Substitutions in a minibinder against a Janibacter WXG100 protein

The binder covered a long, mostly helical surface of its target, a WXG100 family type VII secretion protein from Janibacter. Aliphatic and aromatic side chains made up much of this surface, with polar and charged residues among them. The binder, a 90-residue miniprotein, lay along it with two helices joined by a loop.

Target sequence: MAWLGMNLETVSGEIPKWSSLSEEVGSIINNTNTQVQAANEAWNGTDSDQFVGDWNDKYRPALEQIKQMIDQLVDQLTQDVNQQRETSGA

Starting binder sequence: ESIADRIAAARDRARLDEDLREIIAPFKGIKKQLDSLAKRLPELASSAGFGVDPDIDEIIDSLDDLIDFWDRAIDRLEDRRAEEREERRD

Folding the sequences together gives this model.
Amino acid sequence: MAWLGMNLETVSGEIPKWSSLSEEVGSIINNTNTQVQAANEAWNGTDSDQFVGDWNDKYRPALEQIKQMIDQLVDQLTQDVNQQRETSGA
Amino acid sequence: ESIADRIAAARDRARLDEDLREIIAPFKGIKKQLDSLAKRLPELASSAGFGVDPDIDEIIDSLDDLIDFWDRAIDRLEDRRAEEREERRD
């Protein structure tokens, strides 16, 4: 993934925004797991089983993948900022 | 006291309608979180200079699919509530 067109100051300002977004995705995953269970208990039957299955097998993994990619972006940006500071400061 | 126990006890017509409303509200809360994420992720990606990245586009598409899935979950809960109201006589 390319970060072309960004300077150090701009990249440093973006890191907290991406970290906050990753934390929100995690909160969505946790809240959704809780509410899927509540809906399953209230719904009962074939429709609720497929709903729970779709969440567990398709959409939860997709959200976890989104969070993982955001976390990797944060790690890469952090490394790039540190490397640029170390090169400039040395 | 489980959610299933409360639903079973609320099989009285008026109670079931009220209990379904209380289940739908948290689902709508999660929908608002997903909508906010769907707006902020592309905006943040664009400001970081990779809004045309195919990997980011794939993630945005997966998020859109999740939002559709969650809308359908809310619709099914609201349809269930509407069916309960239609089964009652005036």
């Amino acid at each position: 993934m390319a970060w072309l067109g960004m300077n150090l100051e701009t990249v440093s300002g973006e890191i907290p925004k991406w970290s906050s977004l990753s934390e929100e995705v995690g909160s969505i995953i946790n809240n959704t797991n809780t509410q899927v269970q509540a809906a399953n208990e209230a719904w009962n039957g074939t429709d609720s089983d497929q709903f729970v299955g779709d969440w567990n097998d398709k959409y939860r993994p997709a959200l976890e993948q989104i969070k993982q990619m955001i976390d990797q972006l944060v790690d890469q940006l952090t490394q790039d900022v540190n490397q640029q500071r170390e090169t400039s400061g040395a | 006291e489980s959610i299933a126990d409360r639903i079973a006890a609320a099989r009285d017509r008026a109670r079931l309608d009220e209990d379904l409303r209380e289940i739908i509200a948290p689902f709508k809360g999660i929908k608002k979180q997903l909508d906010s994420l769907a707006k902020r992720l592309p905006e943040l990606a664009s400001s970081a200079g990779f809004g045309v990245d195919p990997d980011i586009d794939e993630i945005i598409d997966s998020l859109d699919d999740l939002i559709d899935f969650w809308d359908r979950a809310i619709d099914r809960l609201e349809d269930r509530r509407a069916e309960e109201r239609e089964e009652r006589r005036d």

All structures and effects described here were computed from models of the interface, and none was measured. Every substitution was made in the binder, and each trial was compared with the template, meaning the best design up to that point.

Trial 1 changed isoleucine 3 to leucine, and predicted binding stayed about the same. Neither side chain held a steady contact with the target from this spot early in the first helix, so exchanging one isomer for the other probably gave the interface little to respond to. The starting design remained the template.

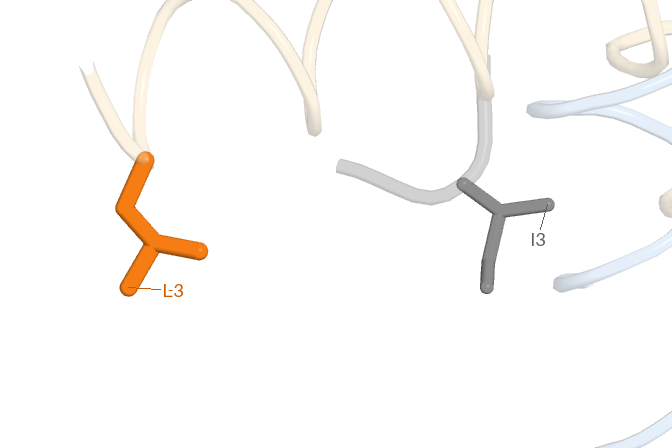
Isoleucine 3 to leucine, with the old binder laid onto the new pose and no target residue near enough to draw; close-ups show the old side chain in gray, the new one in orange and target residues in blue. The close-ups each come from a single predicted structure, whose polar contacts are dashed; the text goes by what most predictions agree on, which may be fewer bonds.

Trial 2 combined isoleucine 7 to tyrosine with tryptophan 70 to arginine and gave a predicted loss. Ile7 had made no steady contact, whereas Trp70, in the second helix, had rested against the target's Thr32, Val36 and Phe51. The variant could not be placed on the target with confidence. A charge facing that largely nonpolar patch was a plausible cause, though the substitutions were not separated. Both were dropped.

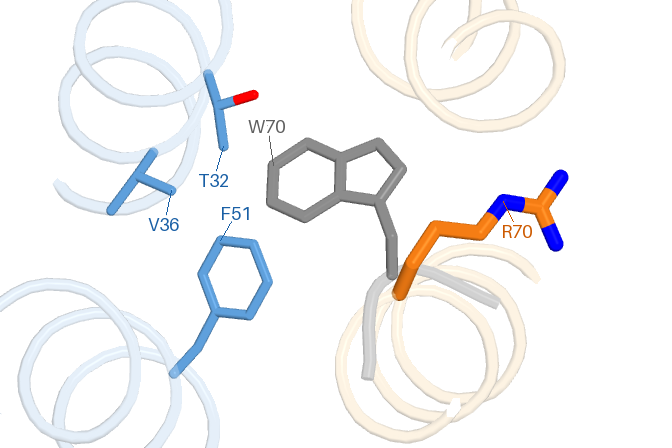
Tryptophan 70 to arginine, with target residues Thr32, Val36 and Phe51.

In trial 3, arginine 15 to lysine and arginine 40 to lysine left predicted binding essentially unchanged. Position 15 stayed clear of the target. Lys40, in the first helix, kept the salt bridge that arginine had made with the target's Glu24 and also lay against its Leu21. Either cation appeared able to serve, and the template stood.

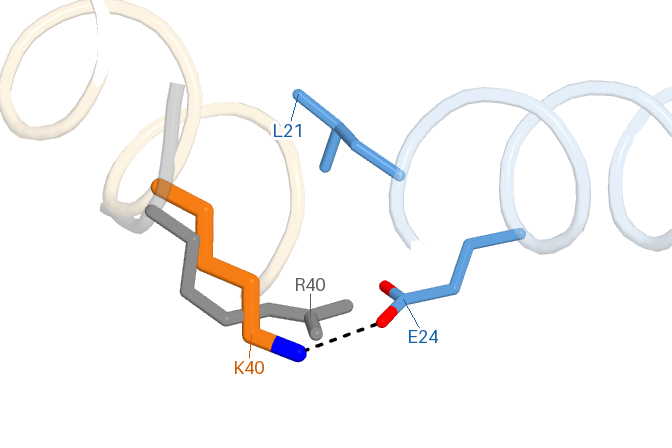
Arginine 40 to lysine, with target residues Leu21 and Glu24.

Trial 4 paired phenylalanine 27 to leucine with leucine 66 to tryptophan, and predicted binding was weaker. Phe27, in the first helix, had contacted the target's Gln35, Ala39 and Phe51, while Leu66, in the second, had met its Tyr59 and Leu63. No reliable bound arrangement emerged for the variant. Losing the ring at 27 may have left a gap, or the indole at 66 may have crowded the target. Neither was kept.

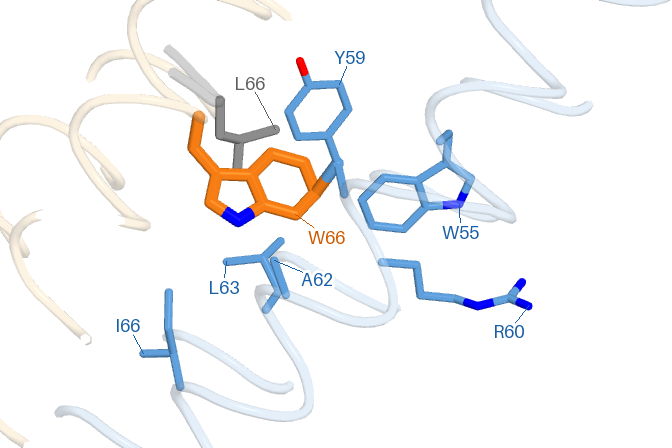
Leucine 66 to tryptophan, with target residues Trp55, Tyr59, Arg60, Ala62, Leu63 and Ile66.

Trial 5, aspartate 55 to asparagine, made no appreciable difference to predicted binding. The aspartate, near the start of the second helix, had no steady partner, and the asparagine only grazed the target's Met69. The negative charge seemed to matter little, and the template was retained.

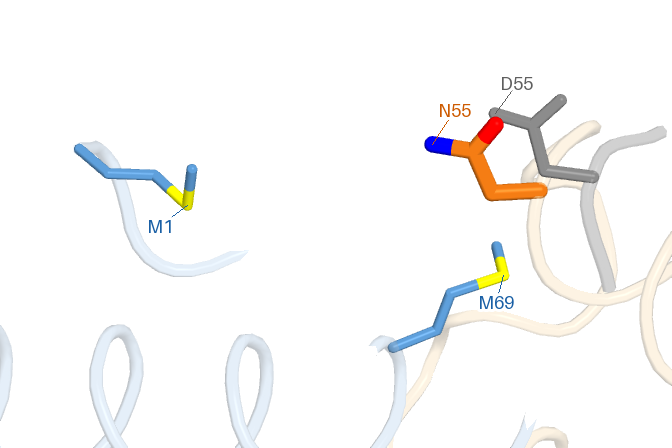
Aspartate 55 to asparagine, with target residues Met1 and Met69.

Alanine 48 to leucine, in trial 6, produced neither a predicted gain nor a loss. At the end of the first helix, alanine had brushed the target's Met6 and Trp18, and leucine brushed Val11 and Leu77 instead. Elsewhere, the binder's Ile3 reached target Ala38, while its Phe50 left target Trp3. The larger side chain apparently found no firm seat in this template and was not adopted.

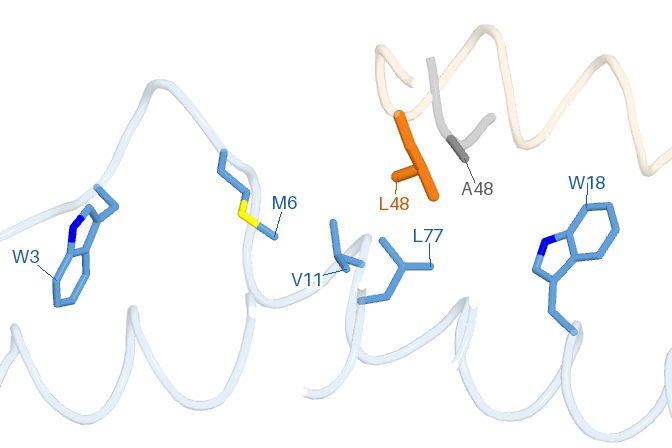
Alanine 48 to leucine, with target residues Trp3, Met6, Val11, Trp18 and Leu77.

Trial 7 introduced leucine 41 to arginine and arginine 76 to leucine, resulting in a predicted loss. Leu41, in the first helix, had sat against the target's Trp18 and Leu21, and Arg76, in the second, had lain on its Trp43. The variant's position on the target was uncertain. Arginine at 41 would put a charge against hydrophobic residues, and leucine at 76 would remove a cation from beside an aromatic ring. Either could have been responsible, and both were discarded.

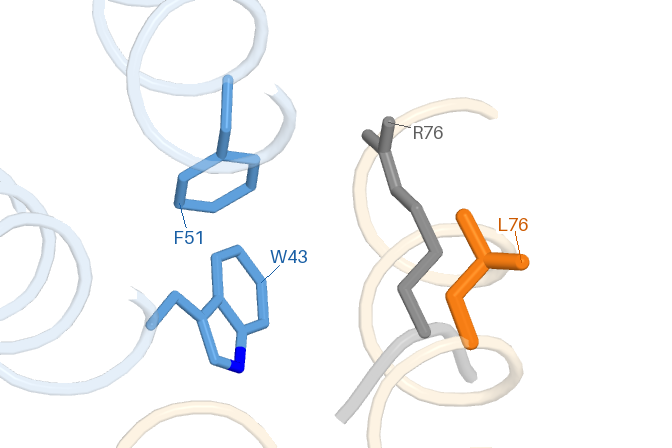
Arginine 76 to leucine, with target residues Trp43 and Phe51.

With alanine 48 to lysine and phenylalanine 69 to tyrosine in trial 8, predicted binding held level. Lys48 made only glancing contact with the target's Thr10. Tyr69, in the second helix, preserved the phenylalanine's packing against target Phe51, Asp54 and Tyr59 and added a hydrogen bond to Asp54, but lost contact with Trp55. The new bond may merely have offset the lost packing. The template did not change.

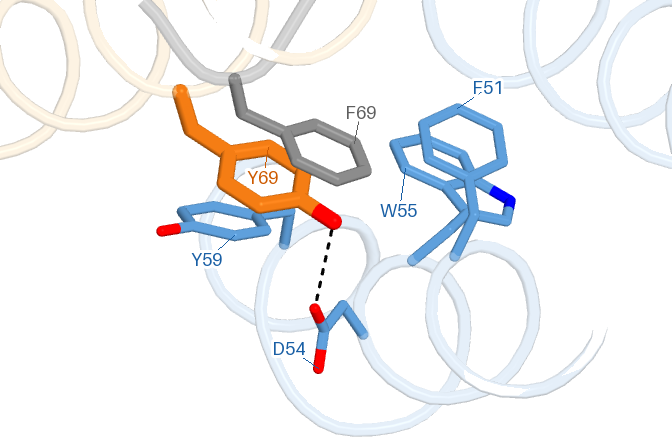
Phenylalanine 69 to tyrosine, with target residues Phe51, Asp54, Trp55 and Tyr59.

Trial 9 changed arginine 40 to leucine, with little effect on predicted binding. The salt bridge to the target's Glu24 disappeared, and the leucine settled against its Leu21. Taken with the lysine variant, this suggested that the charge was dispensable, at least when nonpolar contact replaced it. Arg40 stayed.

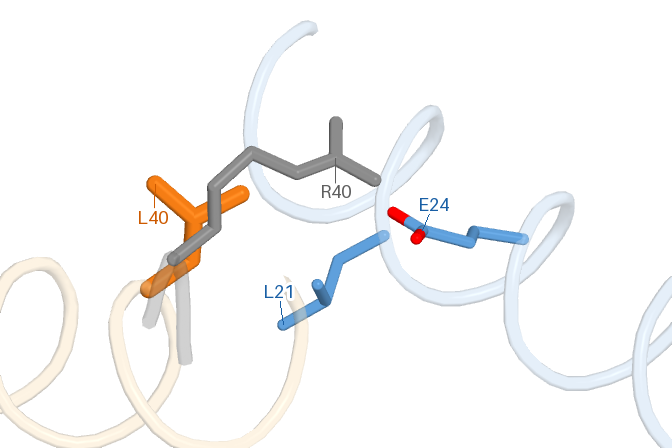
Arginine 40 to leucine, with target residues Leu21 and Glu24.

Trial 10, leucine 41 to valine, brought a predicted gain. Leucine had touched both Trp18 and Leu21 of the target, and valine touched only Trp18, so the contacts alone did not explain the result. A shorter side chain that was still hydrophobic may have let the helices fit together more easily. This variant became the template.

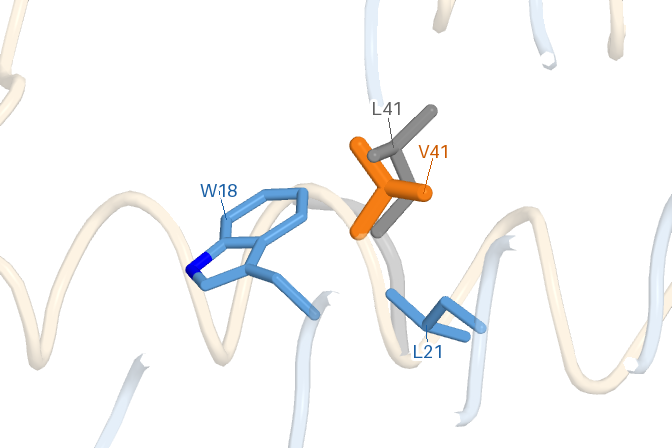
Leucine 41 to valine, with target residues Trp18 and Leu21.

In trial 11, tryptophan 70 to phenylalanine made predicted binding stronger. The smaller ring kept the target's Thr32 but gave up Val36 and Phe51. The binder's Phe27 now reached Val36, while its Leu37 lost target Val25. One reading was that removing bulk gave Phe27 room while keeping the patch nonpolar, which arginine would not have done. Phe70 was carried forward with Val41.

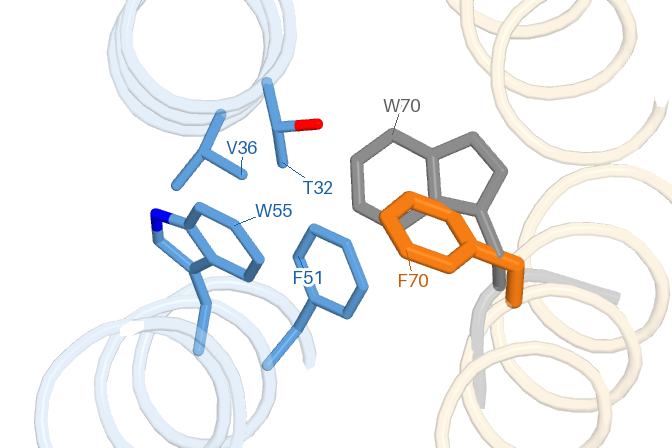
Tryptophan 70 to phenylalanine, with target residues Thr32, Val36, Phe51 and Trp55.

Trial 12 combined isoleucine 30 to threonine with alanine 48 to leucine, for a predicted gain. In the first helix, Ile30 had packed against the target's Asn31, Thr32 and Gln35. Threonine instead contacted Ile28 and hydrogen bonded to Gln35, a sensible arrangement for a side chain bearing both a methyl and a hydroxyl. Ala48 had touched target Glu14 in this template, and leucine extended that contact to Trp18 and Leu77. Leu48 had been neutral in the starting design, but the background now differed, so neither substitution could be credited alone. Both entered the template.

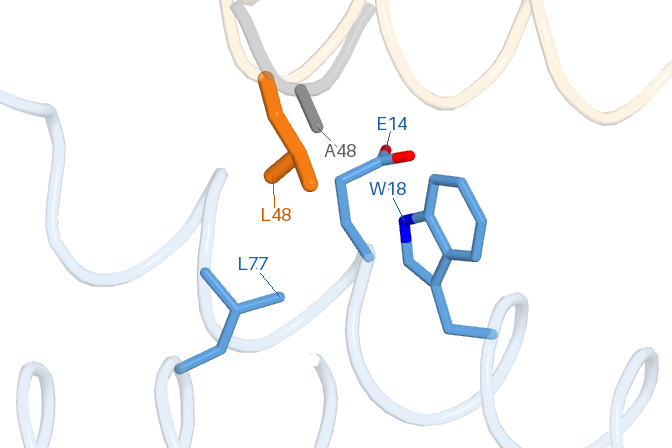
Alanine 48 to leucine, with target residues Glu14, Trp18 and Leu77.

Predicted binding hardly moved in trial 13, which changed leucine 34 to asparagine. Both side chains lay against the target's Ile28 from the first helix. The binder's Gln33 gained a hydrogen bond to target Glu24, and its Leu37 picked up Val25 and Ile28. Meanwhile, binder Phe27 lost target Phe51, binder Ile59 lost target Met69, and the hydrogen bond from binder Glu58 to target Gln65 broke. These shifts may have cancelled out, and Leu34 was retained.

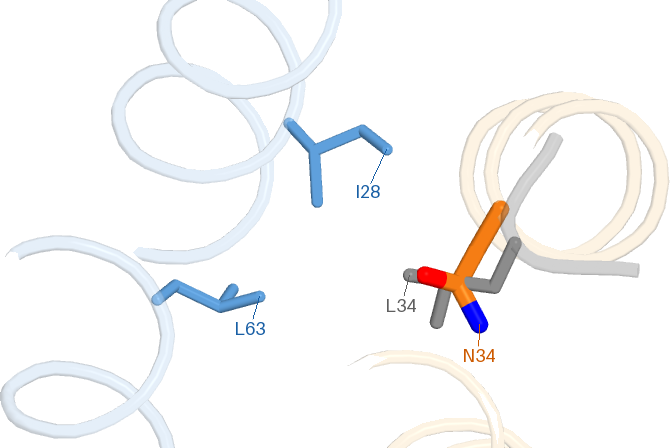
Leucine 34 to asparagine, with target residues Ile28 and Leu63.

Trial 14 made the substitutions leucine 66 to threonine and aspartate 79 to alanine, and predicted binding was stronger. Thr66 kept the target's Leu63 but no longer reached Tyr59, and the binder's Glu58 lost its hydrogen bond to target Gln65. Position 79, further along the second helix, had no steady contact in either form. The contacts did not account for the gain. Less bulk at 66 might have eased the fit, or alanine might have stabilized the helix. The pair joined the template.

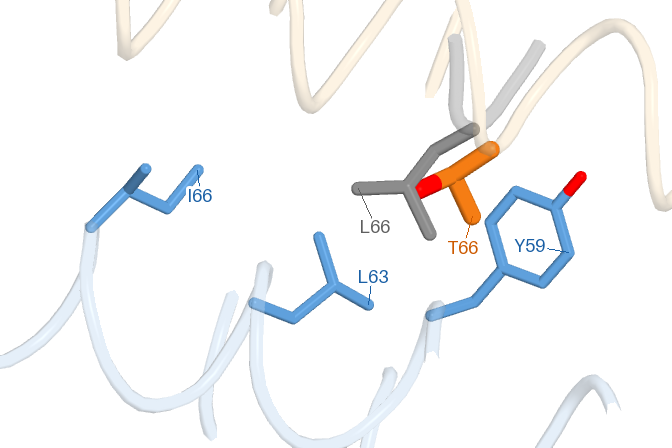
Leucine 66 to threonine, with target residues Tyr59, Leu63 and Ile66.

In trial 15, proline 26 to alanine together with serine 62 to leucine left predicted binding much as it was. Ala26, in the first helix, still touched the target's Gln35 but lacked the backbone hydrogen bond seen with proline. In the second helix, Ser62 had contacted target Ile66, and leucine added Ala62 and Gln65. The binder's Val41 also recovered a contact with target Trp18 that had lapsed in the template. Neither substitution was kept.

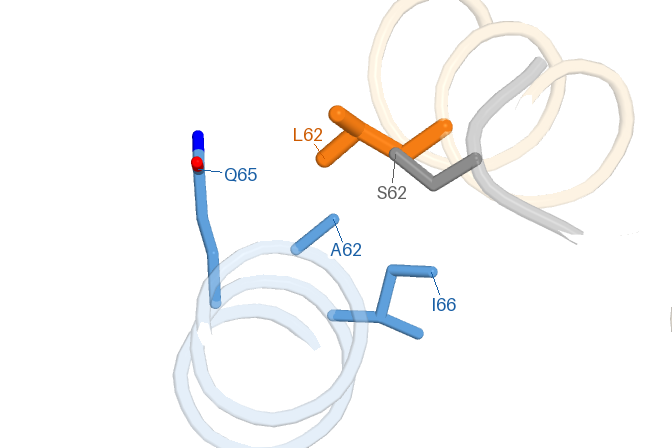
Serine 62 to leucine, with target residues Ala62, Gln65 and Ile66.

Trial 16 tested serine 62 to leucine alone, and the prediction showed no real change. Leucine again spread over the target's Ala62, Gln65 and Ile66, and the contact between binder Val41 and target Trp18 returned. The extra packing thus appeared neutral in itself, making it unlikely that Ala26 had masked a benefit. The template was unchanged.

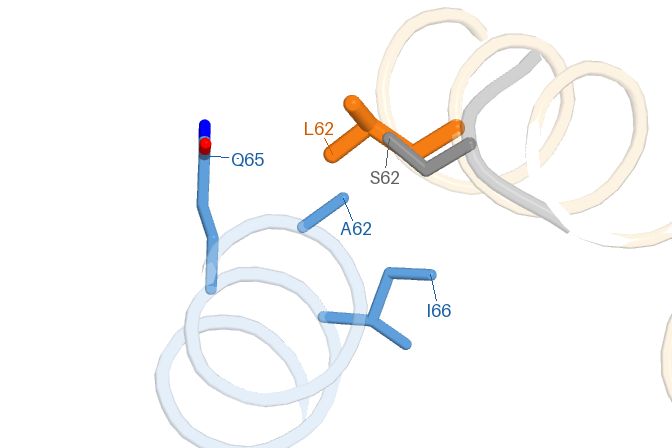
Serine 62 to leucine as a single substitution, with target residues Ala62, Gln65 and Ile66.

The best design was the template from trial 14, carrying Thr30, Val41, Leu48, Thr66, Phe70 and Ala79. It showed a large predicted gain over the starting design, and its interface was modelled with confidence.

Final binder sequence: ESIADRIAAARDRARLDEDLREIIAPFKGTKKQLDSLAKRVPELASSLGFGVDPDIDEIIDSLDDTIDFFDRAIDRLEARRAEEREERRD

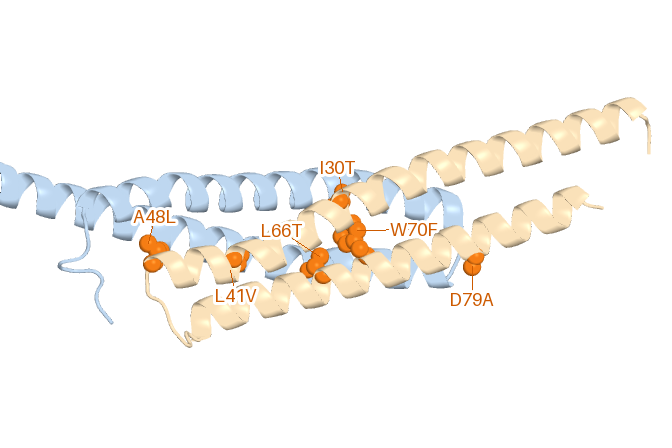
The whole final complex, with the target in pale blue, the binder in pale orange and the side chains that differ from the start as orange spheres.

For this target, the predictions favored a long nonpolar interface built from side chains of moderate size. On the binder's first helix, Phe27 covered the target's Val36, Ala39 and Phe51, while Leu37, Leu44 and Leu48 followed the stretch from target Ile28 past Leu21 to Trp18. On the second helix, Ile59 met target Ile66 and Met69, Phe69 sat among target Phe51, Trp55 and Tyr59, and Arg76 and Leu77 lay against target Trp43. Polar groups had a place where they found partners, as binder Pro26 (through its backbone) and Thr30 did with target Gln35, and binder Arg72 with target Tyr59. Binder positions 34, 40 and 62 tolerated both polar and nonpolar side chains.

The clearest predicted preferences were for smaller hydrophobic residues in the binder: valine over leucine at 41 and phenylalanine over tryptophan at 70. Threonine at 30 and 66, leucine at 48 and alanine at 79 were favored only as members of pairs. On similarly paired evidence, the predictions argued against arginine at 41 or 70, tryptophan at 66, and leucine in place of Phe27 or Arg76. Overall they favored keeping the nonpolar patches covered without overfilling them, and added contacts alone did not ensure stronger predicted binding.